The target is the phosphate-specific transport system accessory protein PhoU from Chloroflexota, a member of a family that helps regulate bacterial phosphate uptake. The site is a mostly helical surface with an adjoining loop, where aromatic and aliphatic side chains lie among charged and polar ones. The binder is a nanobody, numbered sequentially along its chain rather than by an antibody scheme.

Target sequence: MVSSDSITPEPTGAGGARREFSQQLDSLQDTLLEMTSMVDSAIIEAMQALETRNISLAEKVNNADQDINKLELKLQNQCVELIALQSPLARDLRLILSVSQIATELERIADHAGGIARIVLLMEDEPLVKPLVDIPIQAEKARAMLNKAMQAFVERDTEAAYSVDKDDDEVDALYDHIYRDLIDVMVGDPSVIEPATWLLWVAHNLERIADRSTNIAERTIFTATGELSPDMSSSSY

Starting nanobody: QLQLVESGGGLVQAGGSMRLSCAASRNIDHDLMGWHRQAPGKQRELVAKIFLVATNYADSVKGRFTISRDNTKNTVYLQMNSLKVEDTAVYYCAAISSESPDEYWGQGTQVTVSS

Backbone model:
């Protein structure tokens, strides 16, 4: 009644090589998603450290950057090995190249999260020049763009990838508002130029995270079409 | 990474004027720039700072000193008027980078005000 042995040998030859390659591509994307999760956590924790002026949490975020850098190096080596050993063509080559480029963008996004953490370390116990209202909103929008760009890549969703560029317009507009507001604060009270500048630099790091998320979305388009579209992201240069 | 080089110091009579310059090795449009000074036997103190169009001054120099910048030359200036003997100090240019909150300092330039 019960079968005791139903396992067949792995295929050999061309069929086995293709299955192995597909499994390696899946592993590559799983590692990329692990890196994304670490980067997203770094942004969350950097913002929490800012909002609570938590020095220990800021130190943790700053130190975690090393772990993200190691994972990026692992991904880059996996991409090189796959190209060298499997000689991928066309769409598969574009996919591996896109993973390599996305890993670079993710590491740079992590650097920006580390930048926010280092600004928190600079602030120490100094009071904020104003309550945080728009900057936390900017952070949530930038994180939403990162996660949408990565989901679009995994799902090959070019429609979602194009929408990331429009989402960046909202972050840019919010950054412009924050910029003008902080300049008005500095002009109205020159004694607070330094703490107001710190908040402006936080907002700049968040704008950079959003901008780099559009570069990730561009990799989805490249994977699908083989074209790099210089006009796809009007907010990137 | 960022190099700052001061110039324009020297000897001047009380009531005179002097202009200090600080040349930066790269674009400083979005950096927090400033002048500090250290008189003999005293601690270093802020003189003036500038970010974009916003400026701030120590009370002891308000109305006499003016900080300004020329971003096309990557240069910050300190115009010092109505100089007093107590303005005698080594004057340092300083920057805090917009990319990293590290402090960068010049070598300093001596200003001596004689009576």

In the starting design, H30 and L32 of CDR1 and I96 and S98 of CDR3 gather around target W201. CDR2 covers a largely hydrophobic patch, and its K49 forms a salt bridge with target E194. All structures and outcomes described here come from computation, and none has been measured.

The first variant carries N56->D in CDR2, where the asparagine rests against target P190. Predicted binding is stronger, and this variant becomes the current lead. The aspartate rests on the same proline, so the contacts do not explain the gain. Because the two side chains are so close in shape, the added negative charge is a plausible cause.

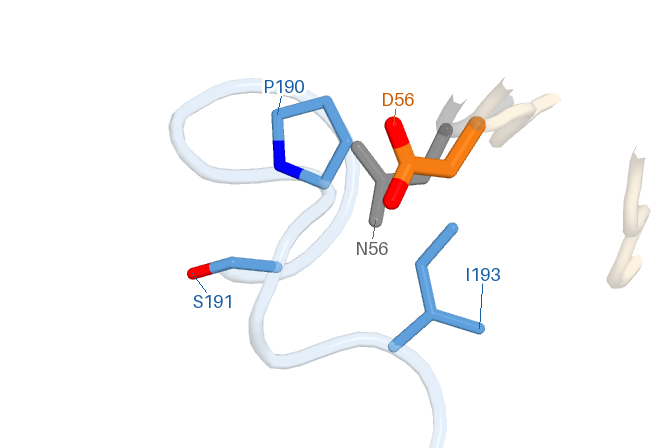
N56->D is shown with target P190, S191 and I193, with the old side chain in gray, the new one in orange and the target residues in blue. Only one of the repeated predictions is pictured each time, with dashes for its possible hydrogen bonds; the text goes by what most predictions agree on, which may be fewer bonds.

The next variant combines F51->L in CDR2 with S98->Y in CDR3. In the current lead, F51 lies against target I183, M186, T197 and L200, while S98 touches target W201. The pair ranks far worse and is dropped. Leucine keeps only M186 and T197, tyrosine meets target W201 and H204, and binder L32 loses its contact with target E194. Either thinner hydrophobic packing or crowding beside the tryptophan could be responsible, and this variant cannot separate them.

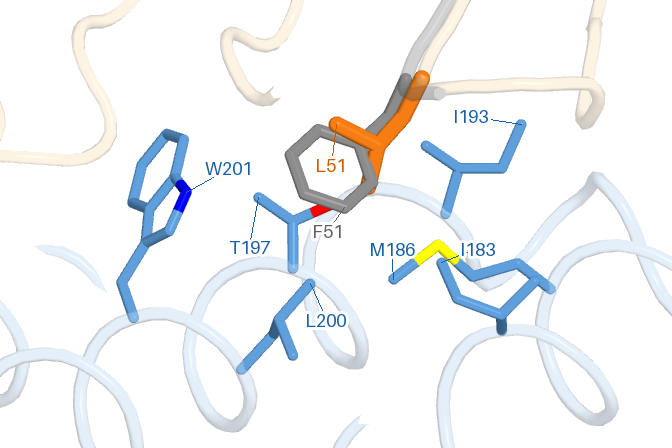
F51->L is shown among target I183, M186, I193, T197, L200 and W201.

I96->Y replaces a CDR3 isoleucine that sits against target W201. The edit is predicted to be harmful, so isoleucine stays. Although larger, the tyrosine only grazes W201, which suggests that its flat, rigid ring cannot settle where the branched aliphatic chain fits.

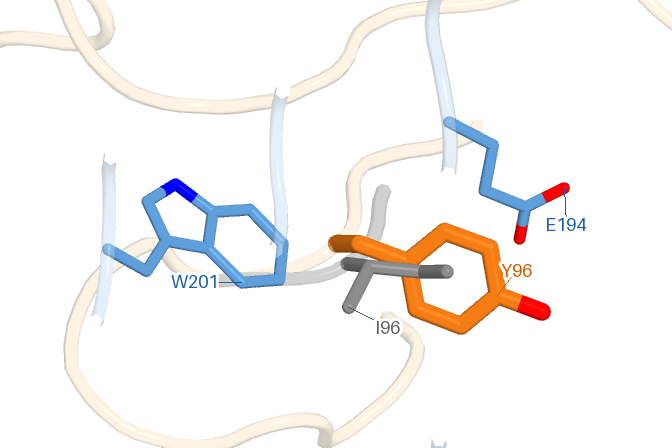
I96->Y is shown beside target E194 and W201.

H30->N in CDR1 comes together with S100->D in CDR3. H30 makes a backbone hydrogen bond to target W201, and S100 has no consistent contact with the target. This variant ranks better, and both edits pass into the current lead. N30 keeps the hydrogen bond, and D100 lightly brushes target R118. Elsewhere, binder L32 and I96 now reach target W198, and binder F51 reaches W201. Attraction between aspartate and arginine may help, as may closer seating on the tryptophans, but neither edit can be credited alone.

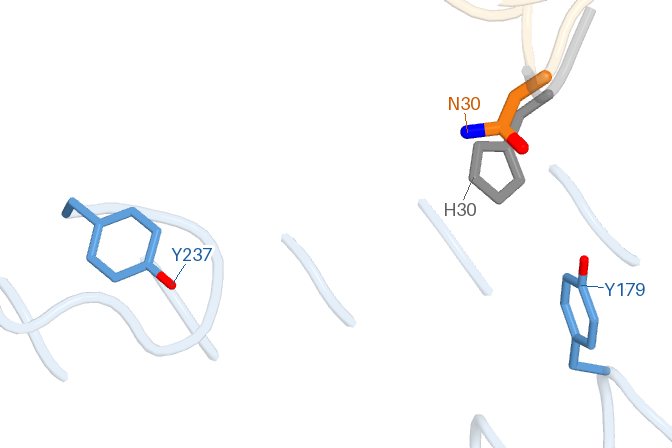
H30->N is shown with target Y179 and Y237.

N30->D then puts a charge on the CDR1 residue that makes the backbone hydrogen bond to target W201. Predicted binding is essentially unchanged, and the current lead keeps N30. Aspartate preserves the bond, as is reasonable for an interaction that depends little on the side chain.

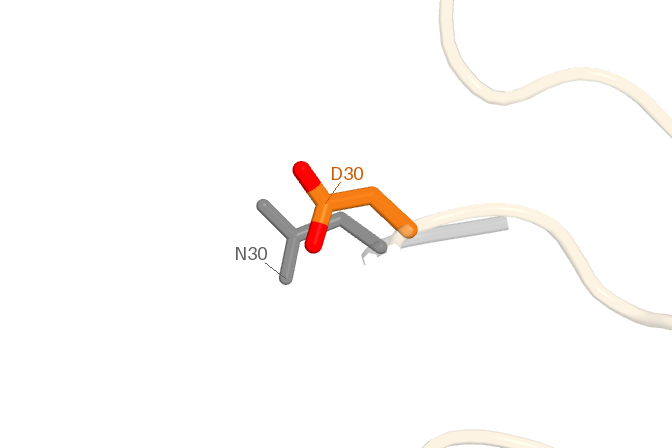
N30->D is shown alone, with no target residue close enough to be drawn.

In CDR3, S98->P alters the serine that touches target W201. The variant is expected to be a weaker binder and is set aside. Proline still meets W201, but binder L32 and I96 both lose target W198. Proline restricts the backbone and lacks an amide hydrogen, so it may reshape the loop enough to disturb packing beyond its own position.

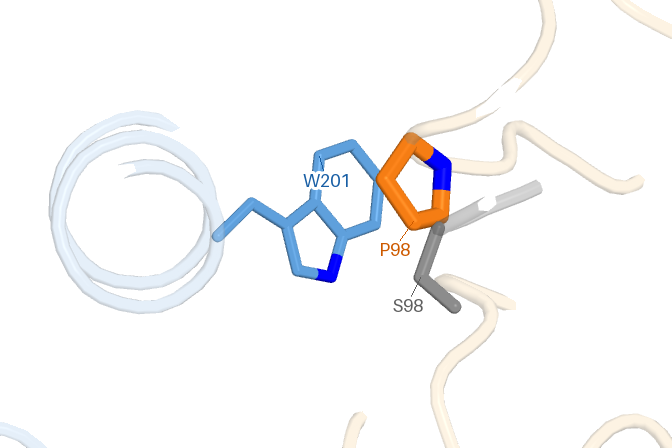
S98->P is shown next to target W201.

Further along CDR3, P101->Y replaces a proline that lies against target R118 and L122. Predicted binding is much stronger, and the variant becomes the current lead. Tyrosine trades those contacts for packing against target G115, I119 and W201, along with a hydrogen bond to target N205. A glycine leaves room on a helix surface, and the ring probably fills that space while its hydroxyl reaches a polar partner.

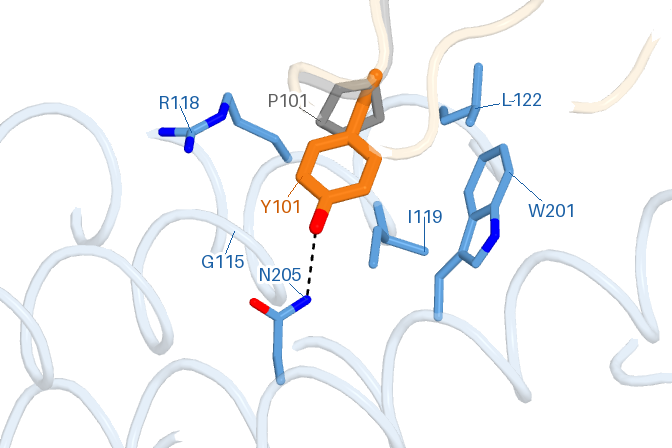
P101->Y is shown among target G115, R118, I119, L122, W201 and N205.

A54->K changes a CDR2 alanine nestled against target M186 and I193. The variant ranks far worse, and alanine is retained. Lysine keeps those neighbors and adds target V187, while binder L52 loses target I183. The likely cost is forcing a long, charged side chain into hydrophobic surroundings, where it may shed water without finding a countercharge. Touching more of the target need not mean fitting it better.

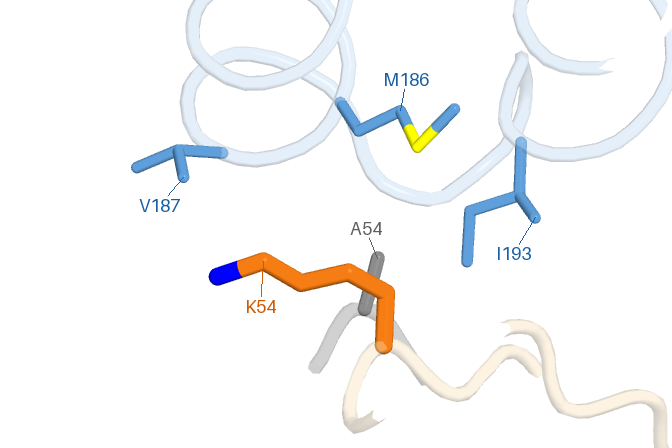
A54->K is shown with target M186, V187 and I193.

D100->E and Y101->M change adjacent CDR3 residues. D100 makes only glancing contact with target R118, whereas Y101 packs against target G115, I119 and W201 and hydrogen bonds to N205. Predicted binding is weaker, and neither edit is kept. Glutamate remains at the fringe of R118, and methionine lies against target R118, I119, L122 and W201 without the bond to N205. Losing the ring and its hydroxyl seems the likelier cause, although the glutamate's share is not isolated.

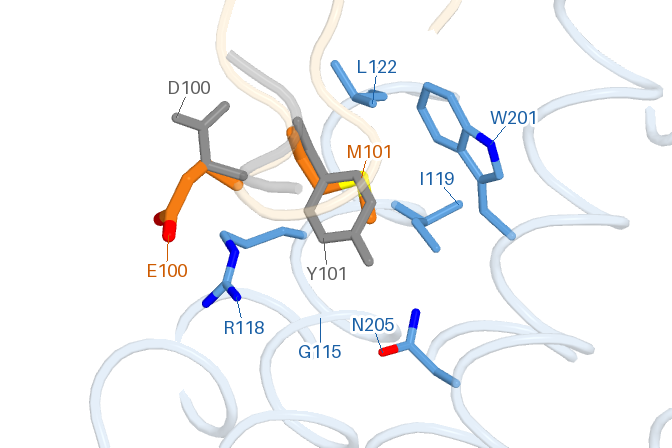
D100->E and Y101->M are shown with target G115, R118, I119, L122, W201 and N205.

L52->V shortens a CDR2 side chain that touches target Y179 and I183. The edit is predicted to be harmless but brings no gain, so leucine stays. Valine holds I183 and gives up Y179, while binder F51 picks up a contact with I183. The neighbor may be compensating for the shorter side chain.

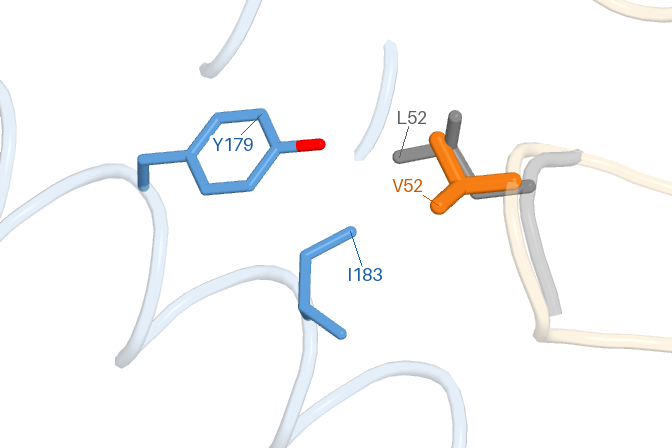
L52->V is shown beside target Y179 and I183.

In CDR1, L32->Y replaces a leucine in contact with target E194, W198 and W201. The variant ranks about level with the current lead, which remains in place. Tyrosine touches target I193, E194 and W201 and forms a hydrogen bond to E194, but it does not meet W198, and binder K49 loses its salt bridge to E194. The new interactions appear to substitute for the old ones, leaving no net benefit.

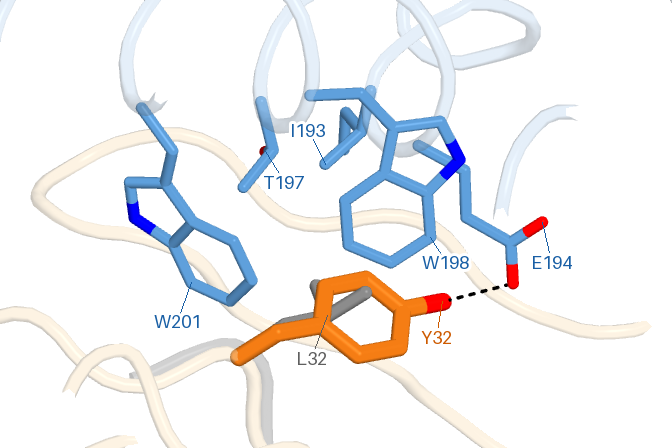
L32->Y is shown among target I193, E194, T197, W198 and W201.

V53->I enlarges a CDR2 valine that only just reaches target I183 and V187. Predicted binding stays about the same, and the edit is not carried forward. Isoleucine packs more fully against both residues, but the added contact is perhaps too peripheral to matter.

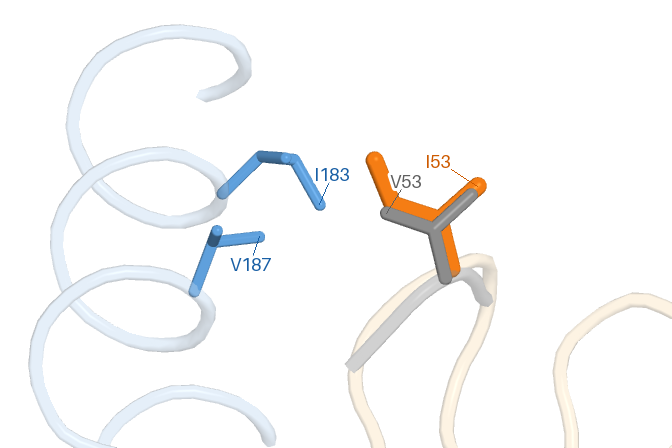
V53->I is shown with target I183 and V187.

F51->L now appears on its own, at a point where the CDR2 phenylalanine touches target M186, T197, L200 and W201. The ranking hardly moves, and the current lead keeps phenylalanine. Leucine retains M186 and T197, so the ring's longer reach seems dispensable here. This points to S98->Y as the likelier source of the large loss when the two were paired, though the binder has since changed at other positions.

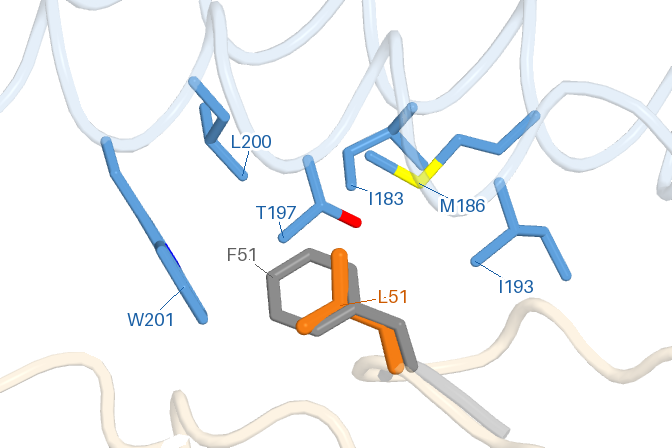
F51->L is shown with target I183, M186, I193, T197, L200 and W201.

D56->F exchanges the CDR2 aspartate resting on target P190 for an aromatic residue. The variant is expected to bind about as well as the current lead, and aspartate stays. Phenylalanine touches both P190 and S191 of the target loop. Its broader packing may offset whatever is lost with the charge.

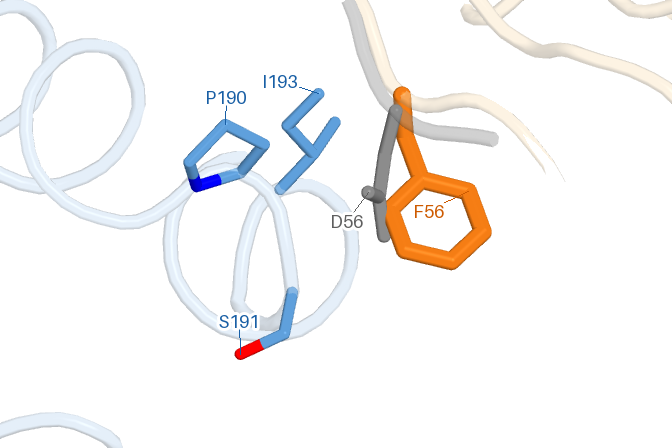
D56->F is shown beside target P190, S191 and I193.

The best design overall carries H30->N, N56->D, S100->D and P101->Y. It ranks far better than the starting nanobody, and its interface is predicted with confidence.

Final nanobody: QLQLVESGGGLVQAGGSMRLSCAASRNIDNDLMGWHRQAPGKQRELVAKIFLVATDYADSVKGRFTISRDNTKNTVYLQMNSLKVEDTAVYYCAAISSEDYDEYWGQGTQVTVSS

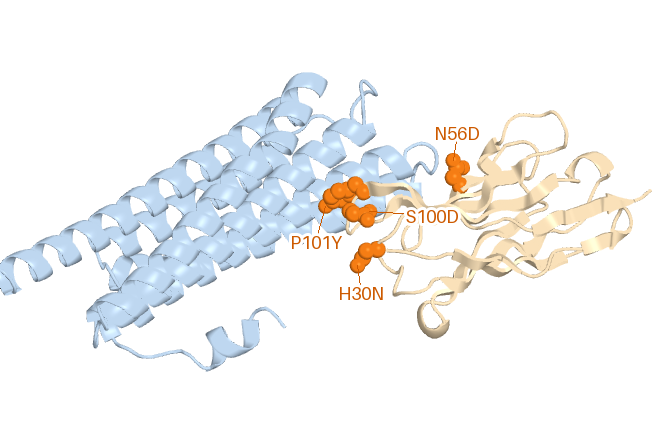
The whole final complex is shown with the target in pale blue, the binder in pale orange and the side chains that differ from the start as orange spheres.

Against this site, the predictions favor a binder that surrounds target W201 and W198 while covering the hydrophobic patch around target M186. The clearest preference is for tyrosine at binder position 101, where it combines packing near target G115 and I119 with a hydrogen bond to N205. Around the tryptophans, the favored arrangement has a branched aliphatic residue at binder position 96, serine at 98 and a backbone hydrogen bond at 30. Leucine at 32 goes with an intact salt bridge from binder K49 to target E194, and tyrosine there is an even trade. Binder N30 and D100 are favored as a pair.

In CDR2, the predictions favor a small residue at 54 and accept some variation in hydrophobic size at 51, 52 and 53. At 56, aspartate is preferred to asparagine, with phenylalanine about equal to aspartate. The changes to avoid, as modelled, are a long, charged side chain at 54, tyrosine at 96, proline and probably a bulky ring at 98, and most likely the loss of tyrosine at 101.